# Reshaping a minibinder against a bacterial zinc finger protein

The starting design was a 65-residue minibinder that lay against a bacterial zinc finger protein, making contact through its first helix, the following loop and its second helix.

Target sequence: MAVELKEMVCITCPLGCRLELEIENGDIKAVYHHSCKRGIEYARQEYYDPRRMVTATASIEHGVMKRIPVRTSEPIPIKHINALLNAIYRLQLEAPLQIGTPVIRNFAGTGIDVITTRNLETIEEGC

Starting binder sequence: SDEEKELVAEYVKEIAKHNPGIADPFQYVPPEDRELFKKYPEEGLKVLDEMKLDDHKKAFLKLVS

Backbone model:
């Protein structure tokens, strides 16, 4: 038996429809309670290829802080997130960096970069 | 530290800003960064209150508890 119901909230329009997906053998058979075609497309995207904006911190040397916040340039497929976080964890960046600097480009051939989300200045060395 | 408090505020703000409509936008935060949120939970809550994001606030509270 492979029929199940899944629920989700559509975020593509102001109504915020609470969708119900009928799943048969791993595929969407029907989408219920949508107010427009955009709800159906949202459900398919979210079910078959869910994506998320990912934020993390990366190690940075000679900065006013030891970590710099970064994020993906656009939502990345969930299946890549663990590998992405491992790649970010391995980074060793060098201050200074400006906001929006790509520190990983085209991760896993996705066309998605990891970029810095703030400026981070180098620490001033005292005598 | 004040730098760590600023980092928490900026981090939570970036997560919330880029994950509209996501019930738990914090689920992919690395464990190391979660410790920062637990150390300064007030800073994250302040940002989410200012942004009026009650669903994100609930998820953040579960993460730091």
């Amino acid at each position: 038996m492979a029929v199940e119901l899944k629920e989700m909230v559509c975020i593509t329009c102001p109504l915020g429809c609470r969708l119900e997906l009928e799943i048969e053998n791993g595929d969407i058979k029907a989408v219920y309670h949508h107010s427009c075609k955009r709800g159906i497309e949202y459900a398919r995207q979210e079910y078959y290829d869910p994506r998320r904006m990912v934020t993390a911190t990366a190690s940075i040397e000679h900065g006013v802080m030891k970590r710099i916040p970064v994020r993906t340039s656009e939502p990345i497929p969930i299946k890549h997130i663990n590998a992405l976080l491992n790649a970010i964890y391995r980074l060793q960046l060098e201050a200074p960096l400006q906001i929006g600097t790509p520190v990983i480009r085209n991760f896993a051939g996705t066309g998605i970069d990891v970029i810095t989300t703030r400026n981070l200045e180098t620490i001033e060395e005292g005598c | 530290s004040d730098e760590e408090k600023e980092l928490v505020a900026e981090y939570v703000k970036e997560i919330a800003k880029h994950n509209p409509g996501i019930a738990d936008p914090f689920q992919y935060v690395p464990p190391e960064d979660r410790e920062l949120f637990k150390k300064y939970p007030e800073e994250g809550l302040k940002v989410l209150d200012e942004m009026k994001l009650d669903d994100h606030k609930k998820a953040f509270l579960k993460l730091v508890s």

The first helix ran across the target's strand residues Thr55, Thr57 and Pro69, with glutamates pairing with the target's Arg71 and Arg118. The binder's loop reached the target's helical residues Ile78, Ile81 and Leu85, and its second helix met the target's Thr57. All structures and binding effects described here, however plausible, were computed rather than measured.

## Trial 1: Asp33→Thr

Asp33, in the binder's second helix, hydrogen-bonded to both the backbone and side chain of the target's Thr57. With threonine there, the design was predicted to bind worse than the start, which remained the current lead. No reliable placement emerged. A short, neutral hydroxyl probably could not stand in for a carboxylate accepting two hydrogen bonds.

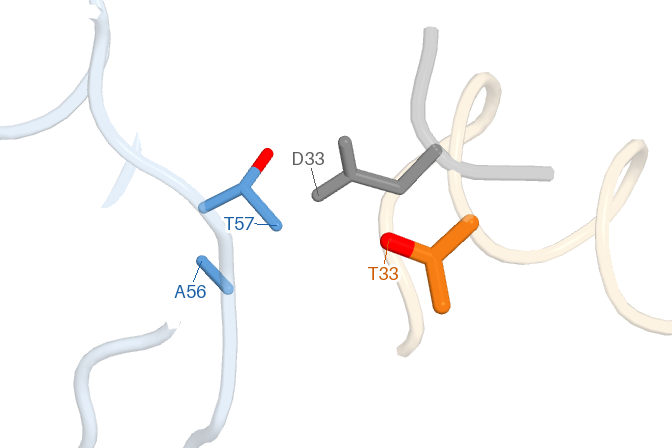
Binder Asp33→Thr beside the target's Ala56 and Thr57, with the old side chain gray, the new one orange and target residues blue. Throughout, dashed lines are the polar contacts of just the one model drawn; the text goes by what most predictions agree on, which may be fewer bonds.

## Trial 2: Tyr11→Ser

Tyr11, in the binder's first helix, covered the target's Thr55, Ala56 and Thr57 and hydrogen-bonded to the Thr55 backbone. Serine left the score essentially unchanged and was not kept. It only grazed the target's Thr57 and Pro69, suggesting that the ring's many contacts had brought little net benefit.

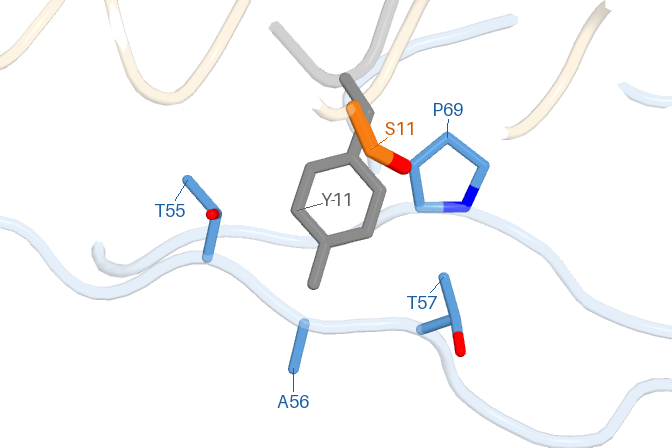
Binder Tyr11→Ser with the target's Thr55, Ala56, Thr57 and Pro69.

## Trial 3: Leu7→Phe

The binder's Leu7 rested against the target's Thr57 and Pro69. On replacement with phenylalanine, the modelled interface deteriorated, and leucine stayed. The variant had no dependable docked position, perhaps because the rigid ring was too bulky for that spot on the strands.

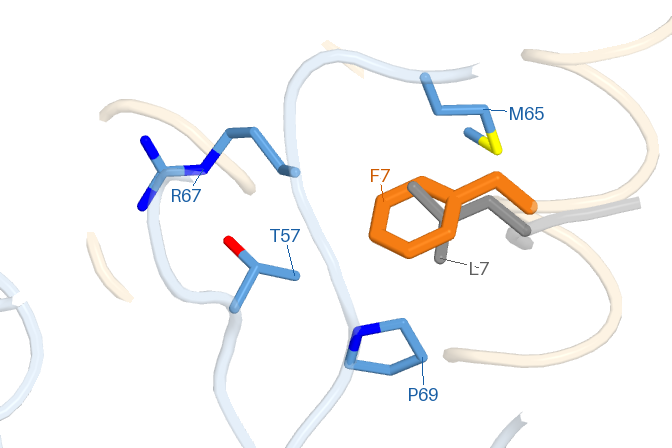
Binder Leu7→Phe among the target's Thr57, Met65, Arg67 and Pro69.

## Trial 4: Glu6→Asp

Glu6, in the binder's first helix, formed a salt bridge with the target's Arg118. The aspartate variant was level with the current lead in silico and was set aside. The shorter acid made no persistent target contact, so this bridge appeared dispensable.

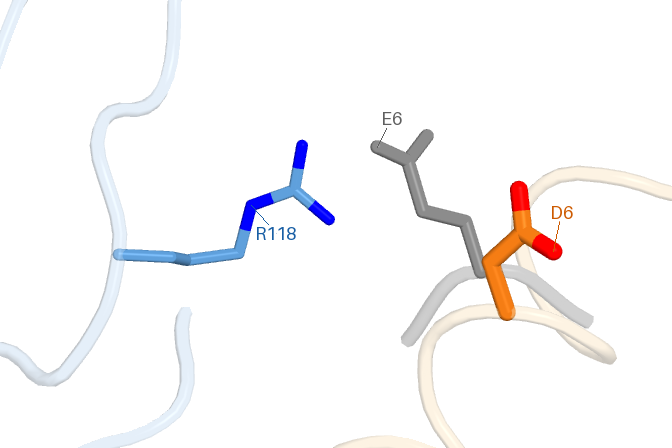
Binder Glu6→Asp and the target's Arg118.

## Trial 5: Glu3→Met

Near the binder's N-terminus, Glu3 leaned on Met65 in a target loop. The methionine variant was superior by the score and became the current lead. Met3 touched the target's Val64 as well as Met65, while the binder's His18 lost its hydrogen bond to the target's Arg71. A nonpolar side chain presumably suited this greasy patch better than a charge.

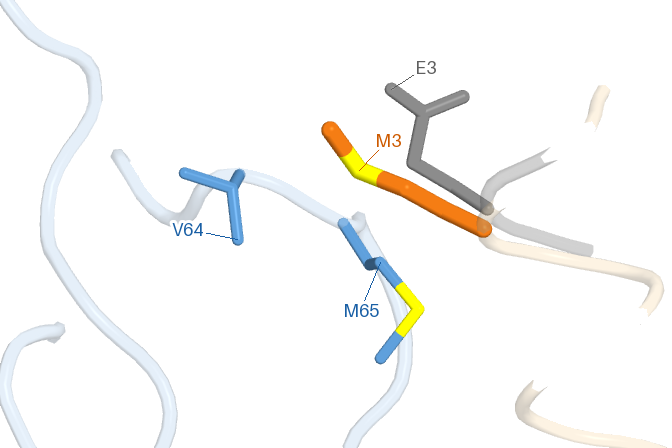
Binder Glu3→Met against the target's Val64 and Met65.

## Trial 6: Pro30→Lys

In the current lead, the loop residue Pro30 nestled against the target's Ala56 and Leu85. Lysine made the design far less likely to bind, by the model, and was dropped. The complex could not be placed with confidence. The replacement may have both loosened the loop and pushed a charge into a nonpolar site.

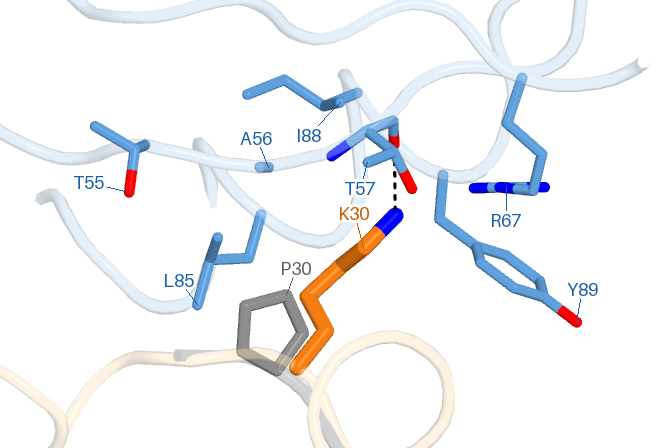
Binder Pro30→Lys with nearby target residues, including Ala56, Leu85 and Tyr89.

## Trial 7: Glu10→Lys

The binder's Glu10, one helical turn beyond Glu6, also formed a salt bridge with the target's Arg118. The lysine variant underperformed badly in silico and was discarded. It found no convincing binding position, most likely because charge reversal had turned attraction to the arginine into repulsion.

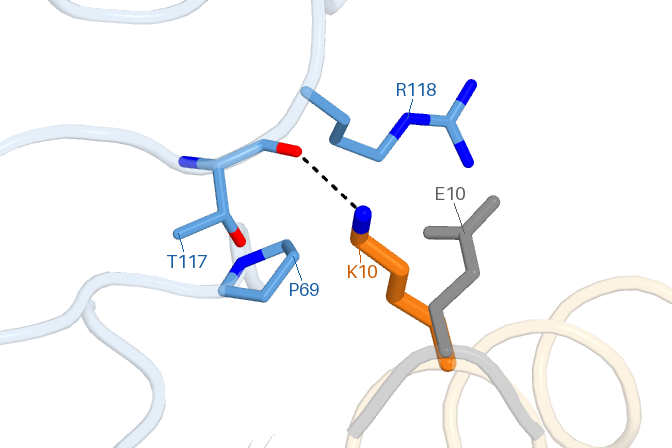
Binder Glu10→Lys near the target's Pro69, Thr117 and Arg118.

## Trial 8: Tyr28→Arg

From the binder's loop, Tyr28 lay against the target's Arg52, Ile78 and Ile81. With arginine in its place, predicted binding was much worse, so tyrosine remained. The docking became uncertain. A positive charge probably made a poor neighbor for two isoleucines and another arginine.

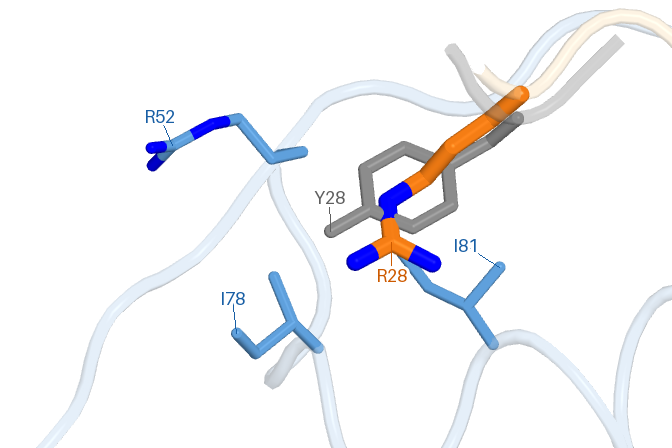
Binder Tyr28→Arg facing the target's Arg52, Ile78 and Ile81.

## Trial 9: Glu14→Gln

Glu14, in the binder's first helix, paired with the target's Arg71 and touched Thr117. The glutamine variant was far inferior by the score and went no further. No trustworthy arrangement of the complex was found. Since glutamine keeps nearly the same shape, the lost negative charge was the likely cause.

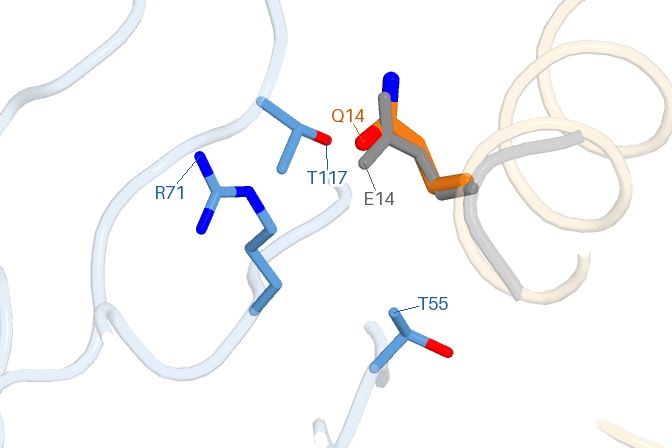
Binder Glu14→Gln with the target's Thr55, Arg71 and Thr117.

## Trial 10: Tyr11→Val

The binder's Tyr11 still lay over the target's Thr55, Ala56 and Thr57, hydrogen-bonded to the Thr55 backbone. With valine, the modelled interface improved greatly, and this design became the current lead. Val11 only brushed the target's Thr55, Thr57 and Pro69, but the binder's Leu7 gained contact with the target's Arg67.

These sparse contacts did not fully explain the gain. Removing the ring may have let the helix settle, but serine had removed it without benefit, so valine's compact, nonpolar bulk probably mattered too.

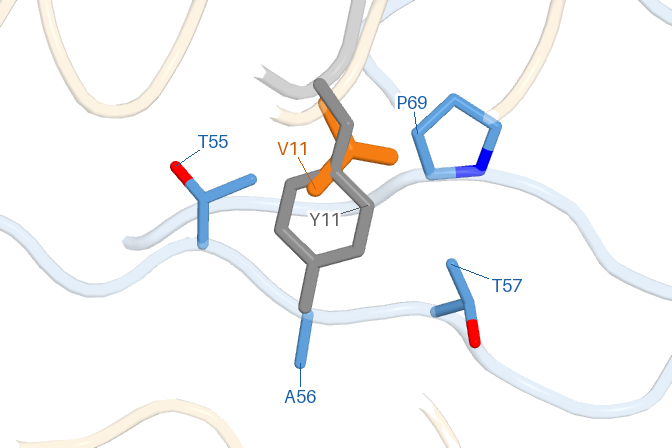
Binder Tyr11→Val over the target's Thr55, Ala56, Thr57 and Pro69.

## Trial 11: Glu6→Thr

The binder's Glu6 had kept its salt bridge to the target's Arg118. Threonine made no appreciable difference to predicted binding and was not adopted. It made only glancing contact with the arginine. As with aspartate, losing the bridge cost little, perhaps because the binder's Glu10 still supplied a countercharge.

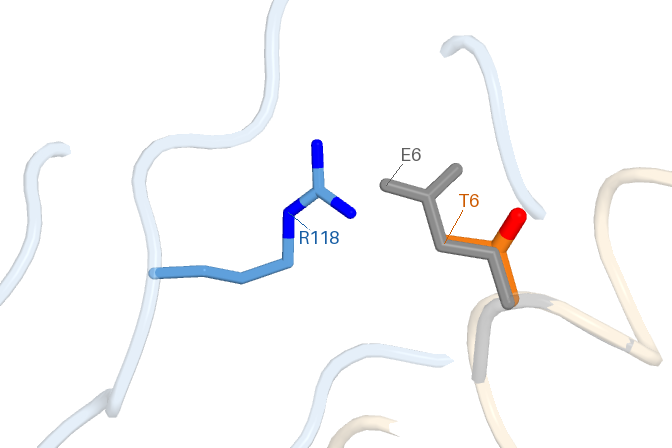
Binder Glu6→Thr and the target's Arg118.

## Trial 12: Glu14→Lys

Lysine next replaced the binder's Glu14, which bridged to the target's Arg71 and touched Thr117. The design was predicted to bind far worse, and glutamate stayed. Lys14 hydrogen-bonded to the backbone and side chain of the target's Thr117, but the salt bridge vanished and the binder's Leu7 lost the target's Arg67. Together with the glutamine result, this suggested a need for negative charge that new hydrogen bonds could not meet.

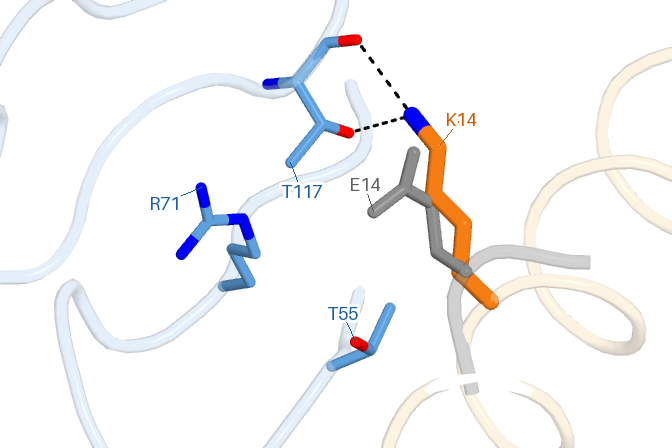
Binder Glu14→Lys with the target's Thr55, Arg71 and Thr117.

## Trial 13: Met3→Ile

The binder's Met3 contacted the target's Val64 and Met65. Isoleucine scored about the same, and methionine was retained. Ile3 reached only Met65, so the earlier gain at this position probably owed more to exchanging an acid for a hydrophobic residue than to touching Val64.

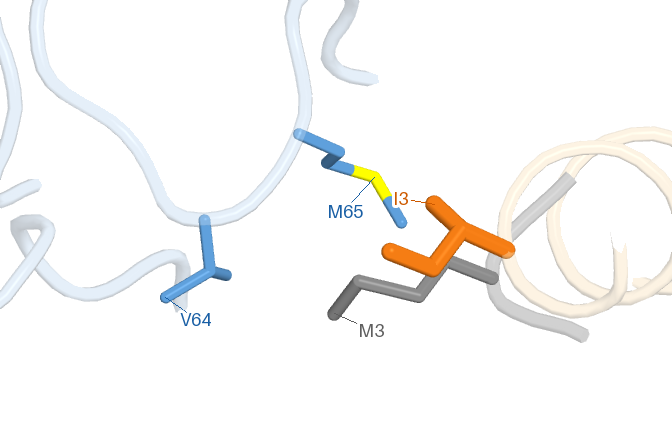
Binder Met3→Ile against the target's Val64 and Met65.

## Trial 14: Tyr28→Phe

In the current lead, Tyr28 rested on the target's Ile78 and Ile81. The phenylalanine variant was about as likely to bind, by the model, and was not carried forward. Its ring met both isoleucines and the target's Arg52, implying that the tyrosine hydroxyl contributed little.

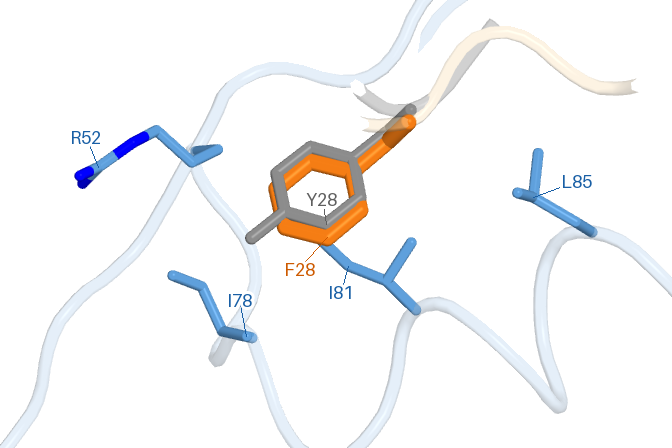
Binder Tyr28→Phe with the target's Arg52, Ile78, Ile81 and Leu85.

## Trial 15: Glu10→Asp

The binder's Glu10, paired with the target's Arg118, was shortened to aspartate. The modelled interface neither improved nor deteriorated noticeably, and the current lead stood. Asp10 preserved the salt bridge. Given the lysine result, charge seemed to matter more here than length.

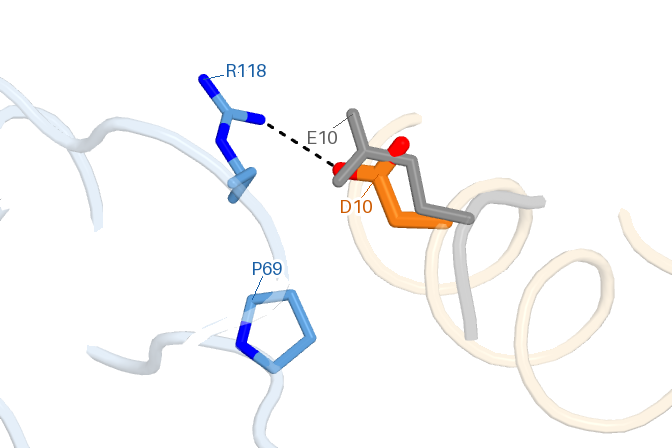
Binder Glu10→Asp near the target's Pro69 and Arg118.

## Trial 16: Tyr28→Asn

Asparagine replaced the binder's Tyr28, whose ring covered the target's Ile78 and Ile81. This variant underperformed by a wide margin in silico and was dropped. Asn28 touched only Ile81, and the binder's Ile22 lost contact with the target's Arg52. With phenylalanine tolerated but arginine and asparagine costly, the site appeared to need a broad nonpolar face.

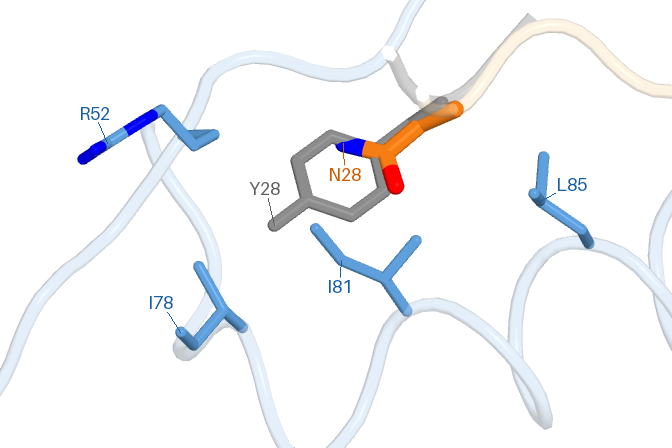
Binder Tyr28→Asn with the target's Arg52, Ile78, Ile81 and Leu85.

## Trial 17: Ile15→Met

Ile15, in the binder's first helix, sat against the target's Thr55. Methionine was much inferior by the score, so isoleucine stayed. Met15 still touched Thr55, as the binder's Glu14 now did, but the binder's Leu7 and Pro30 lost the target's Arg67 and Ala56, respectively. The longer, unbranched side chain may have shifted how the whole binder sat.

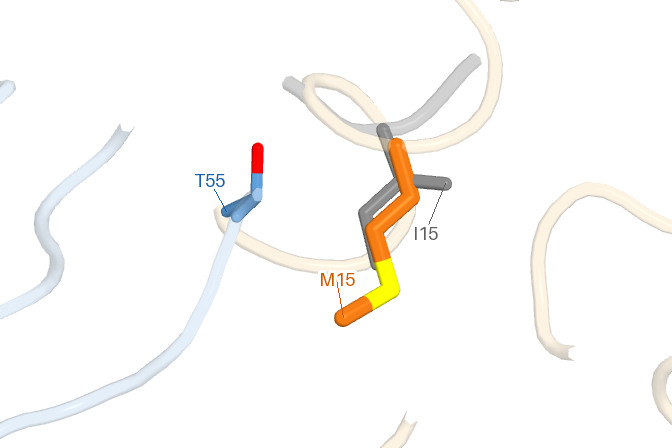
Binder Ile15→Met against the target's Thr55.

## The design carrying Glu3→Met and Tyr11→Val

The best design overall combined Glu3→Met and Tyr11→Val. It was predicted to bind far better than the start, and its interface was modelled with confidence.

Final binder sequence: SDMEKELVAEVVKEIAKHNPGIADPFQYVPPEDRELFKKYPEEGLKVLDEMKLDDHKKAFLKLVS

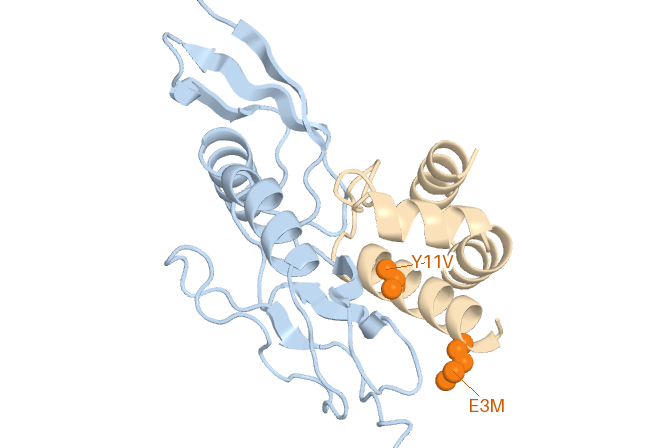
The whole final complex, with the target pale blue, the binder pale orange and the side chains that differ from the start as orange spheres.

## What this target wants from a binder

The predictions favored acids facing the target's arginines: glutamate at binder position 14 for Arg71, and glutamate or aspartate at 10 for Arg118. Lysine at either position was heavily penalized, as was neutral glutamine at 14, whereas position 6 could give up its salt bridge. Aspartate was preferred to threonine at 33, where it hydrogen-bonded to the target's Thr57.

Along the first helix, the model favored nonpolar side chains of carefully matched size. These were methionine or isoleucine at binder position 3 against the target's Met65, leucine rather than phenylalanine at 7, valine rather than tyrosine or serine at 11, and isoleucine rather than methionine at 15.

In the binder's loop, the predictions favored an aromatic ring at 28 over the target's Ile78 and Ile81, and proline at 30 against the target's Ala56 and Leu85. They argued against a positive charge at either position, and against a small polar residue in place of the ring.